The starting design was an 85-residue minibinder set against a cupin from Frankiaceae. It lay with a strand paired to a strand of the target and a helix resting alongside. All structures and binding outcomes described here were computed, with the predicted interfaces standing in for measurement.

Target sequence: MRPFHTTSGTAGGGPRTAPAGRPAPVPLATAATTGGSYGLLRVRLLPADEAPYLIHHGEDRSFVVLDGRMRVEAASRHFTAATGDLVFVPRDRPHRCLALDGPADVLMLFTPGGAEGLYLALWPPGHDADLIAPLSAEYNVDVLVQSGEAPDEPGSG

Starting binder sequence: MEIVEEREIEGFKIRATKEKVKENGKEKYLYDVWIRMPDSDEWLKREPQVVVDEEMDLDEILKNYPKISKNIDLLIKFYKEDEEQ

Here is the predicted structure of the unmutated complex.
Amino acid sequence: MRPFHTTSGTAGGGPRTAPAGRPAPVPLATAATTGGSYGLLRVRLLPADEAPYLIHHGEDRSFVVLDGRMRVEAASRHFTAATGDLVFVPRDRPHRCLALDGPADVLMLFTPGGAEGLYLALWPPGHDADLIAPLSAEYNVDVLVQSGEAPDEPGSG
Amino acid sequence: MEIVEEREIEGFKIRATKEKVKENGKEKYLYDVWIRMPDSDEWLKREPQVVVDEEMDLDEILKNYPKISKNIDLLIKFYKEDEEQ
């Protein structure tokens, strides 16, 4: 493994074009470049993004807020991280992270590396179930999608 | 799609839904298990759906798909730990 430098202005993730205002996640470091030690993404979160609950079984996650505010929801515990804050989410803990009141630029750290590949493959937001299922199995990350309404109950009459 | 069963475990609501589909000329059943935490309006479900050739009830789903049971257990565990702080 050799020293390296990655600029944050490079969209290194995938073949898809970025929508206006939606830069692709930037893989600053991956399992491939760090020998498995960690993965590091720079990501812009938007308030309108779908943010499923995630359970990472193989790695811990850390977030550093570079700009804006990020709401963290972890079961009954909810809190807000501001610019400069660090958030640590141990493995096996269900959580989701949302931009609050405006865009948030964050660093996402994966220790060990590997699961950053899931985020690169699922971008842009809008999670297609046919895409989620094989990726969830590949990365050992459970994805719990949300709905404000489960399928309607049979009519009451 | 229809609701097959609903139960409550430790203040969480658990709901199984079923959808019958045809795939390659064969009938299959798609199940989702929905989870609602206490004090939430929101239903969560695991991806992917359960796809089976024969109907199942919720106990059979939870027994044969232990990742669903584990997701429920983890949500309950951390919900309670967070409230106790």
């Amino acid at each position: 493994m050799r020293p390296f430098h990655t600029t944050s202005g490079t969209a290194g993730g995938g073949p898809r074009t970025a929508p206006a205002g939606r830069p692709a996640p930037v893989p600053l470091a991956t399992a491939a470049t760090t020998g498995g030690s960690y993965g590091l993404l720079r990501v812009r979160l938007l308030p309108a993004d779908e943010a499923p609950y995630l359970i990472h079984h193989g790695e811990d996650r850390s977030f550093v807020v570079l700009d804006g505010r990020m709401r963290v929801e972890a079961a009954s515990r909810h809190f807000t991280a501001a610019t400069g804050d660090l958030v640590f989410v141990p493995r096996d803990r269900p959580h989701r992270c949302l931009a609050l009141d405006g865009p948030a630029d964050v660093l996402m750290l994966f220790t060990p590396g590997g699961a950053e590949g899931l985020y690169l493959a699922l971008w842009p937001p809008g999670h297609d179930a046919d895409l989620i299922a094989p990726l969830s199995a590949e990365y050992n990350v459970d994805v719990l999608v949300q709905s404000g309404e489960a399928p309607d109950e049979p009519g009451s009459g | 799609m229809e609701i097959v069963e609903e139960r409550e475990i430790e203040g969480f609501k658990i709901r199984a839904t079923k959808e019958k589909v045809k795939e390659n000329g064969k009938e299959k059943y798609l199940y989702d298990v929905w989870i609602r935490m206490p004090d939430s309006d929101e239903w969560l479900k695991r991806e992917p759906q359960v796809v089976v050739d024969e109907e199942m009830d919720l106990d059979e789903i939870l027994k044969n798909y232990p990742k669903i049971s584990k997701n429920i257990d983890l949500l309950i565990k951390f919900y309670k730990e967070d409230e106790e702080q």

The binder's fourth strand, L44 to E47, formed backbone hydrogen bonds with target V143 and V145, flanked by salt bridges from binder E42 and R46 to target R96 and D142. Its second helix, from N71 to D82, covered target I55, P94 and the A75–R77 loop. Binder M1, I3, T17 and W34 gathered around the target's A150–E153 stretch. Each mutant of the binder was made from, and compared with, the best design so far, called the current lead.

The first mutant, W43S/N71W, was expected to reduce affinity. S43 kept the backbone hydrogen bond to target S147 but no longer covered A150. On the helix, W71 reached target L144, giving up the asparagine's contact with I55 and hydrogen bond to D142. Either loss could have contributed, and the starting design remained the lead.

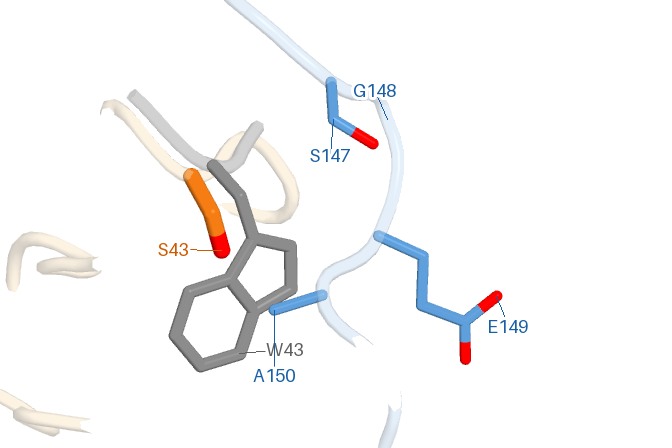
W43S near target S147 and A150, with the old side chain in gray, the new one in orange and target residues in blue. The close-ups each come from a single predicted structure, whose polar contacts are dashed; the text counts only contacts that most of the models share.

E47Y/N71D was expected to enhance affinity and became the current lead. Y47 retained the glutamate's contacts with target I132, V143 and V145 and extended to A129 and A133, a nonpolar patch that plausibly suited a ring better than a carboxylate. D71 hydrogen-bonded to target H57 instead of D142, although its charge now lay close to that of D142. Binder K67 also gained a hydrogen bond to target N140. The benefit could not be divided between the two mutations.

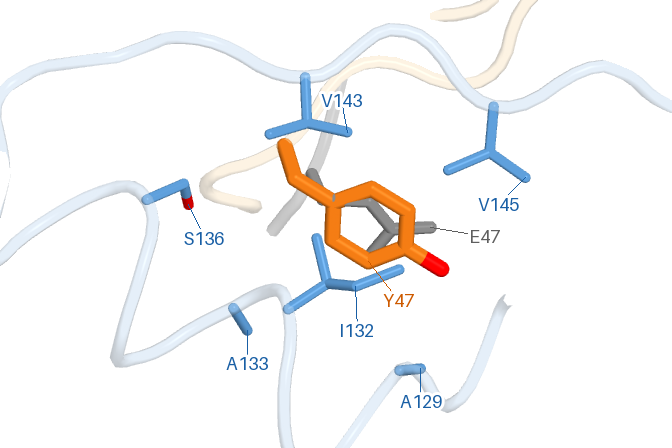
E47Y beside target A129, I132, A133 and V145.

With K45E/Y47F, predicted affinity fell steeply, and no reliable binding arrangement emerged. K45 had bonded to target V145 through its backbone, which glutamate could in principle also do. The charge reversal or the loss of the tyrosine hydroxyl may have mattered, but the earlier contacts did not explain so large a drop.

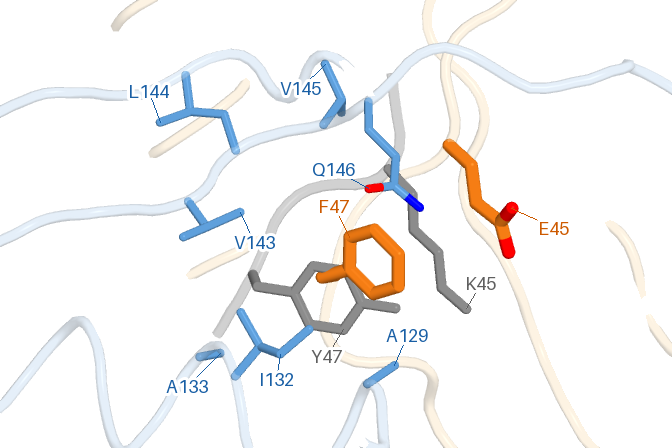
K45E and Y47F alongside target I132, A133 and V143–Q146.

D41G/E42D/K67M/F78L was expected to weaken binding severely, leaving the binder's placement uncertain. D41 had made no lasting contact. Among the other mutations, D42 shortened the side chain that reached target R96, M67 could not donate lysine's hydrogen bond to N140, and L78 removed the ring lying against R93 and P94.

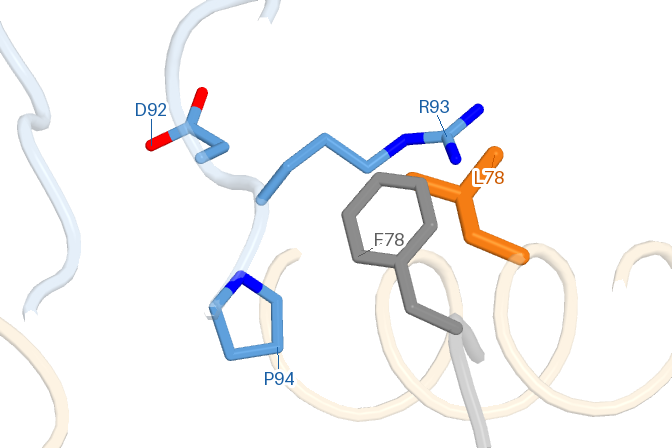
F78L next to target D92, R93 and P94.

A reduction in affinity was predicted for R15Q/L75Y. Q15 settled against target P151, which the arginine had only grazed, while Y75 added target Y53 and I55 to the leucine's contacts with P94 and L144. These broader contacts did not account for the decline, and the lead was unchanged.

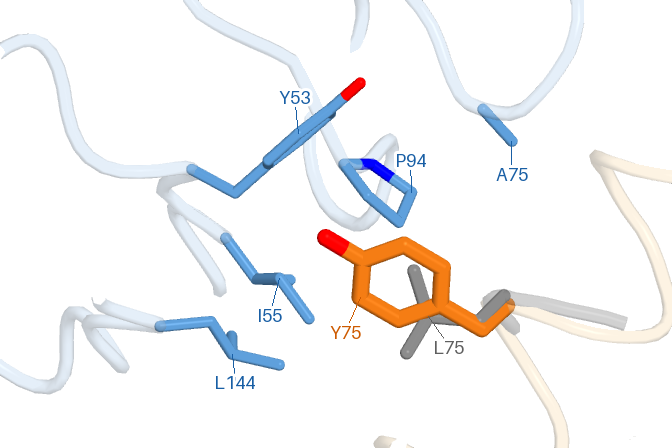
L75Y among target Y53, I55, P94 and L144.

K45N/L74R was expected to reduce affinity sharply and gave no dependable model of the complex. Asparagine generally favors strands less than lysine, so it may have unsettled the pairing with target V145. L74 had rested against target D92, where an arginine might seem complementary, but no such benefit was evident in this combination.

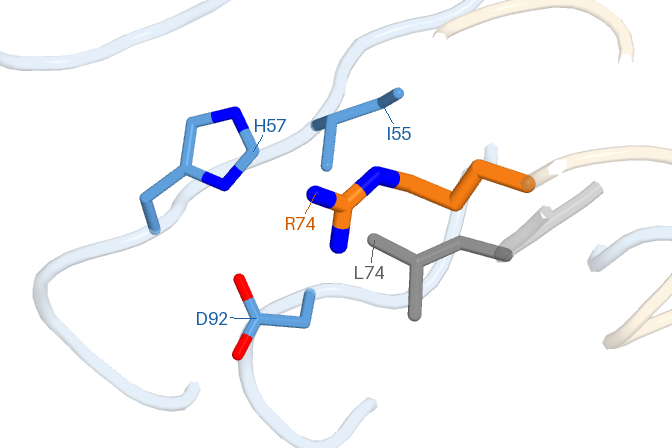
L74R near target I55, H57 and D92.

For E42Q/L44P/R46K/F78M, the predicted loss of affinity was large, with no well-defined docking. L44 had touched target Y53, L144 and Q146, and proline, lacking an amide hydrogen, could have distorted the strand there. The mutant also neutralized the partner of target R96, altered that of D142 and removed the ring over P94, so the cause remained open.

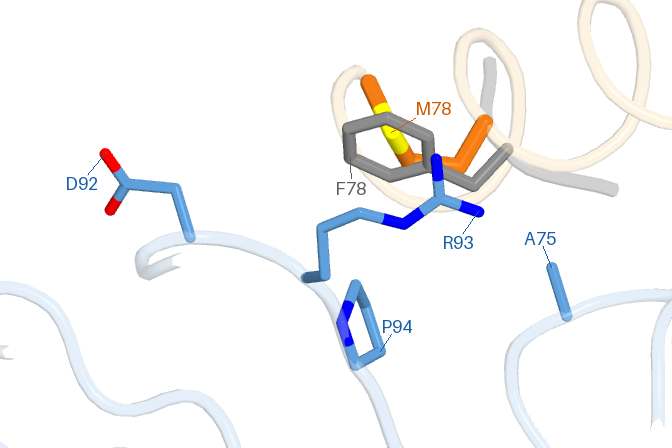
F78M beside target R93 and P94.

W34R/Q85Y was expected to bind far more weakly, and its position on the target was unresolved. W34 had lain against target P151, a typical pairing of aromatic and proline rings, whereas Q85 had only brushed target R77. Loss of the tryptophan seemed the likelier cause, though it was not tested alone.

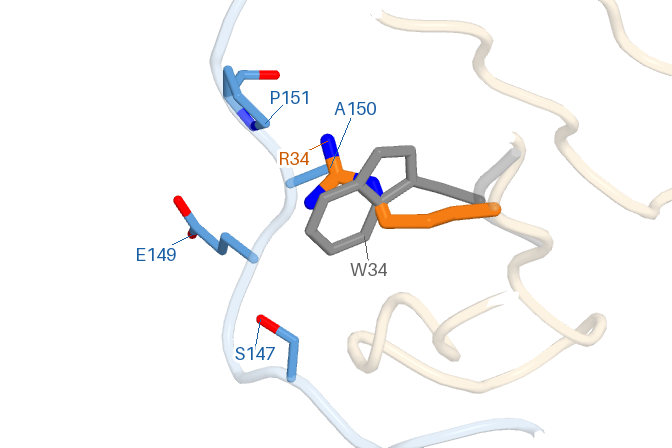
W34R near target A150 and P151, with the mutant laid onto the earlier design's pose.

I3L/W43Y/R46I/D82E lowered the predicted affinity. L3 lost touch with target P151 and D152, Y43 lacked the backbone bond to S147, and I46 gave up the salt bridge to D142. Binder Y47 shifted toward target D130, losing its backbone bond to V143. E82 formed salt bridges with both target R77 and R93, but this apparently did not offset the loosened strand pairing, and the mutant was dropped.

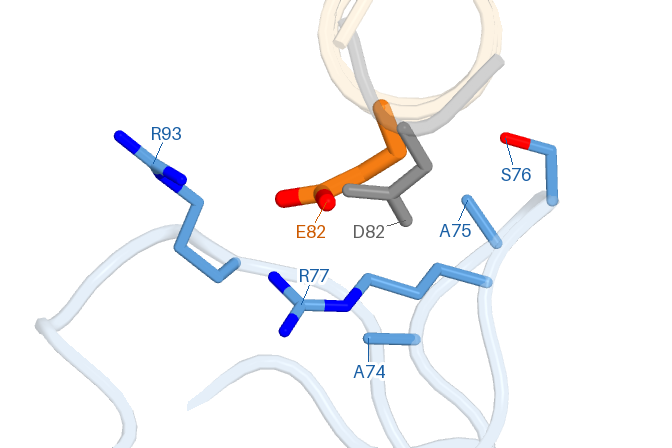
D82E near target S76, R77 and R93.

R15S/P48L/L74I/Y79D was expected to reduce affinity greatly, and no convincing complex formed. R15 had made little contact, but P48 had met target S136 and A137, and L74 had met D92. Y79 had covered target A75 and S76, a role for which a short, charged aspartate was probably ill suited.

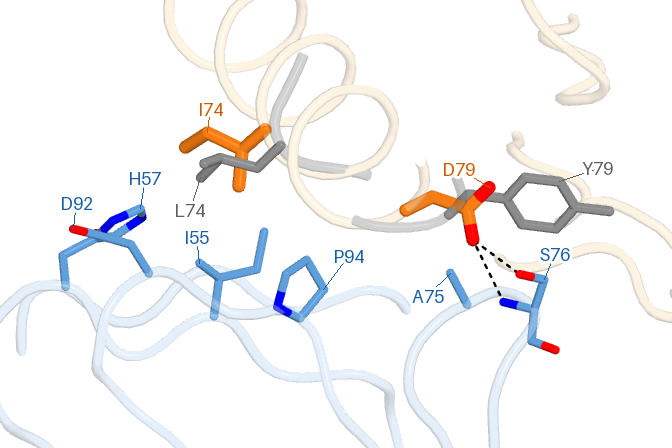
L74I and Y79D near target D92, A75 and S76.

Predicted affinity dropped heavily with Y47R/K67R/L75K/F78G, which could not be placed reliably. Charged side chains replaced those facing the target's nonpolar I132/V145 and P94/L144 patches, and the hydrogen-bond donor to N140 changed. Glycine both removed the ring at position 78 and risked destabilizing the binder's helix.

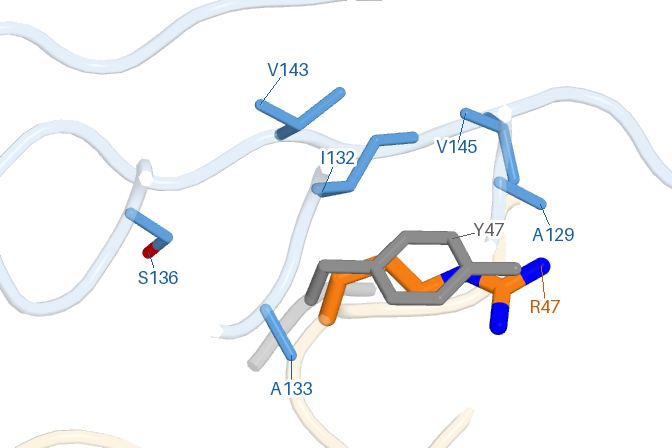
Y47R facing target I132, A133 and V145.

L44I/D71N/F78L/D82E was expected to impair binding severely, with no settled orientation on the target. Each mutation was chemically modest, but together they altered the residues meeting target Y53, H57, P94 and R93. Like every earlier replacement of F78, this one came with a large predicted loss, though always in the company of other mutations.

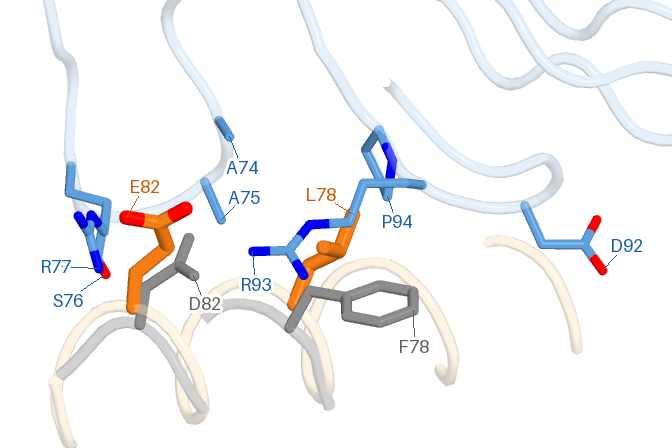
F78L and D82E near target R77, R93 and P94, with the mutant laid onto the earlier design's pose.

I3F/D32N was predicted to enhance affinity and took over as the current lead. The isoleucine had touched target P151 and D152, whereas F3 stretched along P151 to P154. Binder R15 also gained a hydrogen bond to the backbone of target A150. Neither D32 nor N32 made steady contact, so the ring's fit to this proline-rich segment offered the more direct explanation, although an indirect effect of N32 was possible.

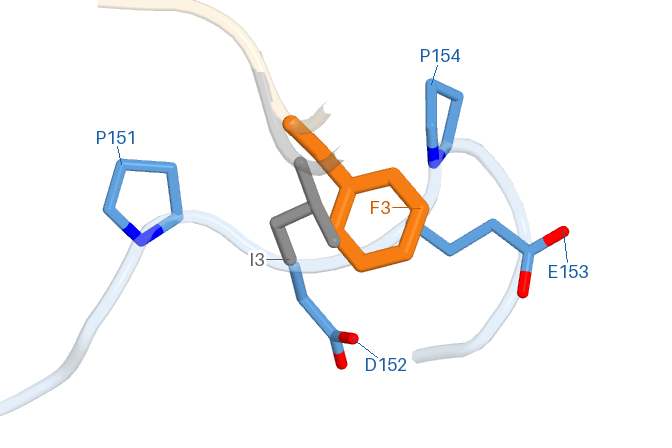
I3F along target P151–P154.

The double reversion F3I/D71N was expected to reduce affinity substantially. I3 touched only target E153, and binder R15 and T17 lost contacts with the A150–D152 stretch. N71 hydrogen-bonded to target D142 instead of H57. Relieving the like-charge pairing thus did not compensate, which supported keeping F3 and D71 together without ranking them.

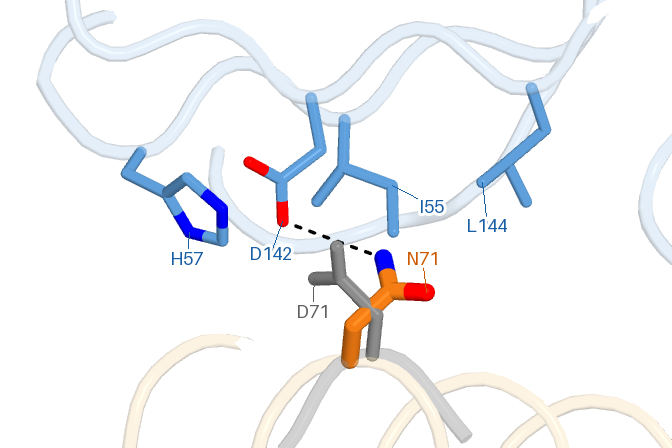
D71N among target I55, H57 and D142.

An increase in affinity was predicted for A16L/V50P/Y65N/E83Q, which became the current lead. Q83 rested against target S76, which the glutamate had scarcely reached. Binder D82 gained a hydrogen bond to the backbone of target A75, and binder P48 regained contact with A133. Positions 16, 50 and 65 stayed clear of the target, so any contribution from them was presumably through the binder's own structure.

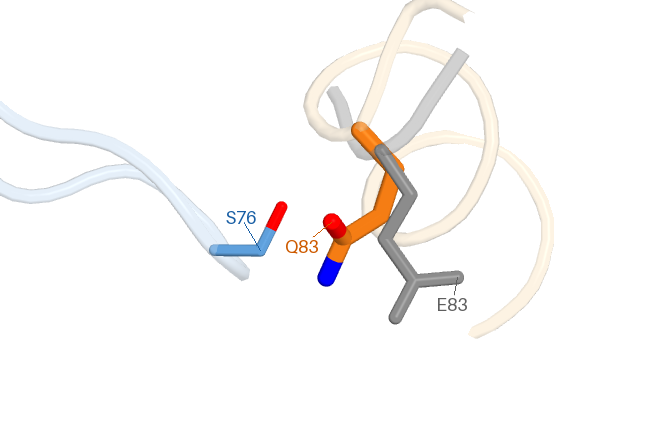
E83Q beside target S76.

K45Y/D82Y was expected to reduce affinity drastically, and the modelled complex became unreliable. D82 had hydrogen-bonded to the backbone of target A75 and S76 and formed a salt bridge with R77, a network that a bulky, neutral tyrosine was unlikely to reproduce. The simultaneous change opposite target V145 may also have contributed.

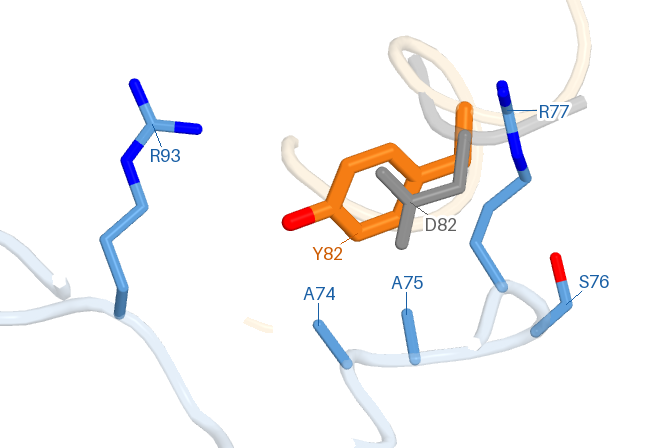
D82Y near target A75, S76 and R77.

W43M/R46H led to lower predicted affinity and was not kept. M43 preserved the tryptophan's contacts with target S147 and A150. H46 still touched target D142 and L144 but lacked the salt bridge, probably because histidine is shorter and mostly neutral. Binder D82 also lost its bonds to the target's A75–S76 backbone.

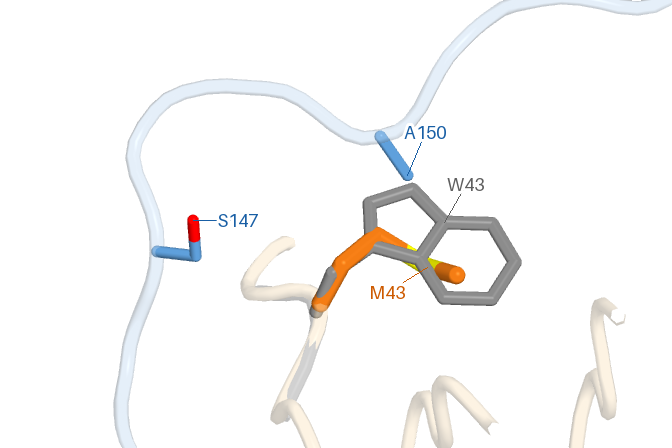
W43M beside target S147 and A150.

The best design overall carried I3F/A16L/D32N/E47Y/V50P/Y65N/N71D/E83Q. It had a confidently modelled interface and was expected to bind far more strongly than the starting design.

Final binder sequence: MEFVEEREIEGFKIRLTKEKVKENGKEKYLYNVWIRMPDSDEWLKRYPQPVVDEEMDLDEILKNNPKISKDIDLLIKFYKEDQEQ

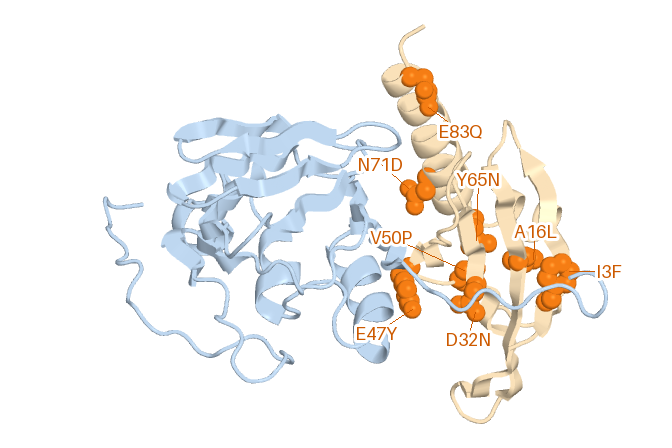
The final complex, with the target in pale blue, the binder in pale orange and the side chains that differ from the start as orange spheres.

Although no mutation was tested alone, the predictions favored a consistent arrangement. At its center, binder residues 43 to 47 paired with the target's V143–S147 backbone. Leucine at 44 covered target Y53 and L144, tyrosine at 47 met I132, A133 and V145, and E42 and R46 supplied charges opposite R96 and D142. Aromatic rings at binder positions 3 and 34 suited the segment around target P151. On the helix, the favored residues were aspartate at 71 toward target H57, leucine at 74 and 75, phenylalanine at 78 over P94, tyrosine at 79 against A75 and S76, and aspartate at 82 beside R77.

The predictions disfavored mutants that put proline into the pairing strand, placed charges against the nonpolar patches, removed the rings at 34, 78 or 79, or replaced K45, R46 or D82. Added bulk was favored where it extended an existing fit while preserving the backbone pairing and nearby polar bonds, but broader contact alone did not ensure higher predicted affinity.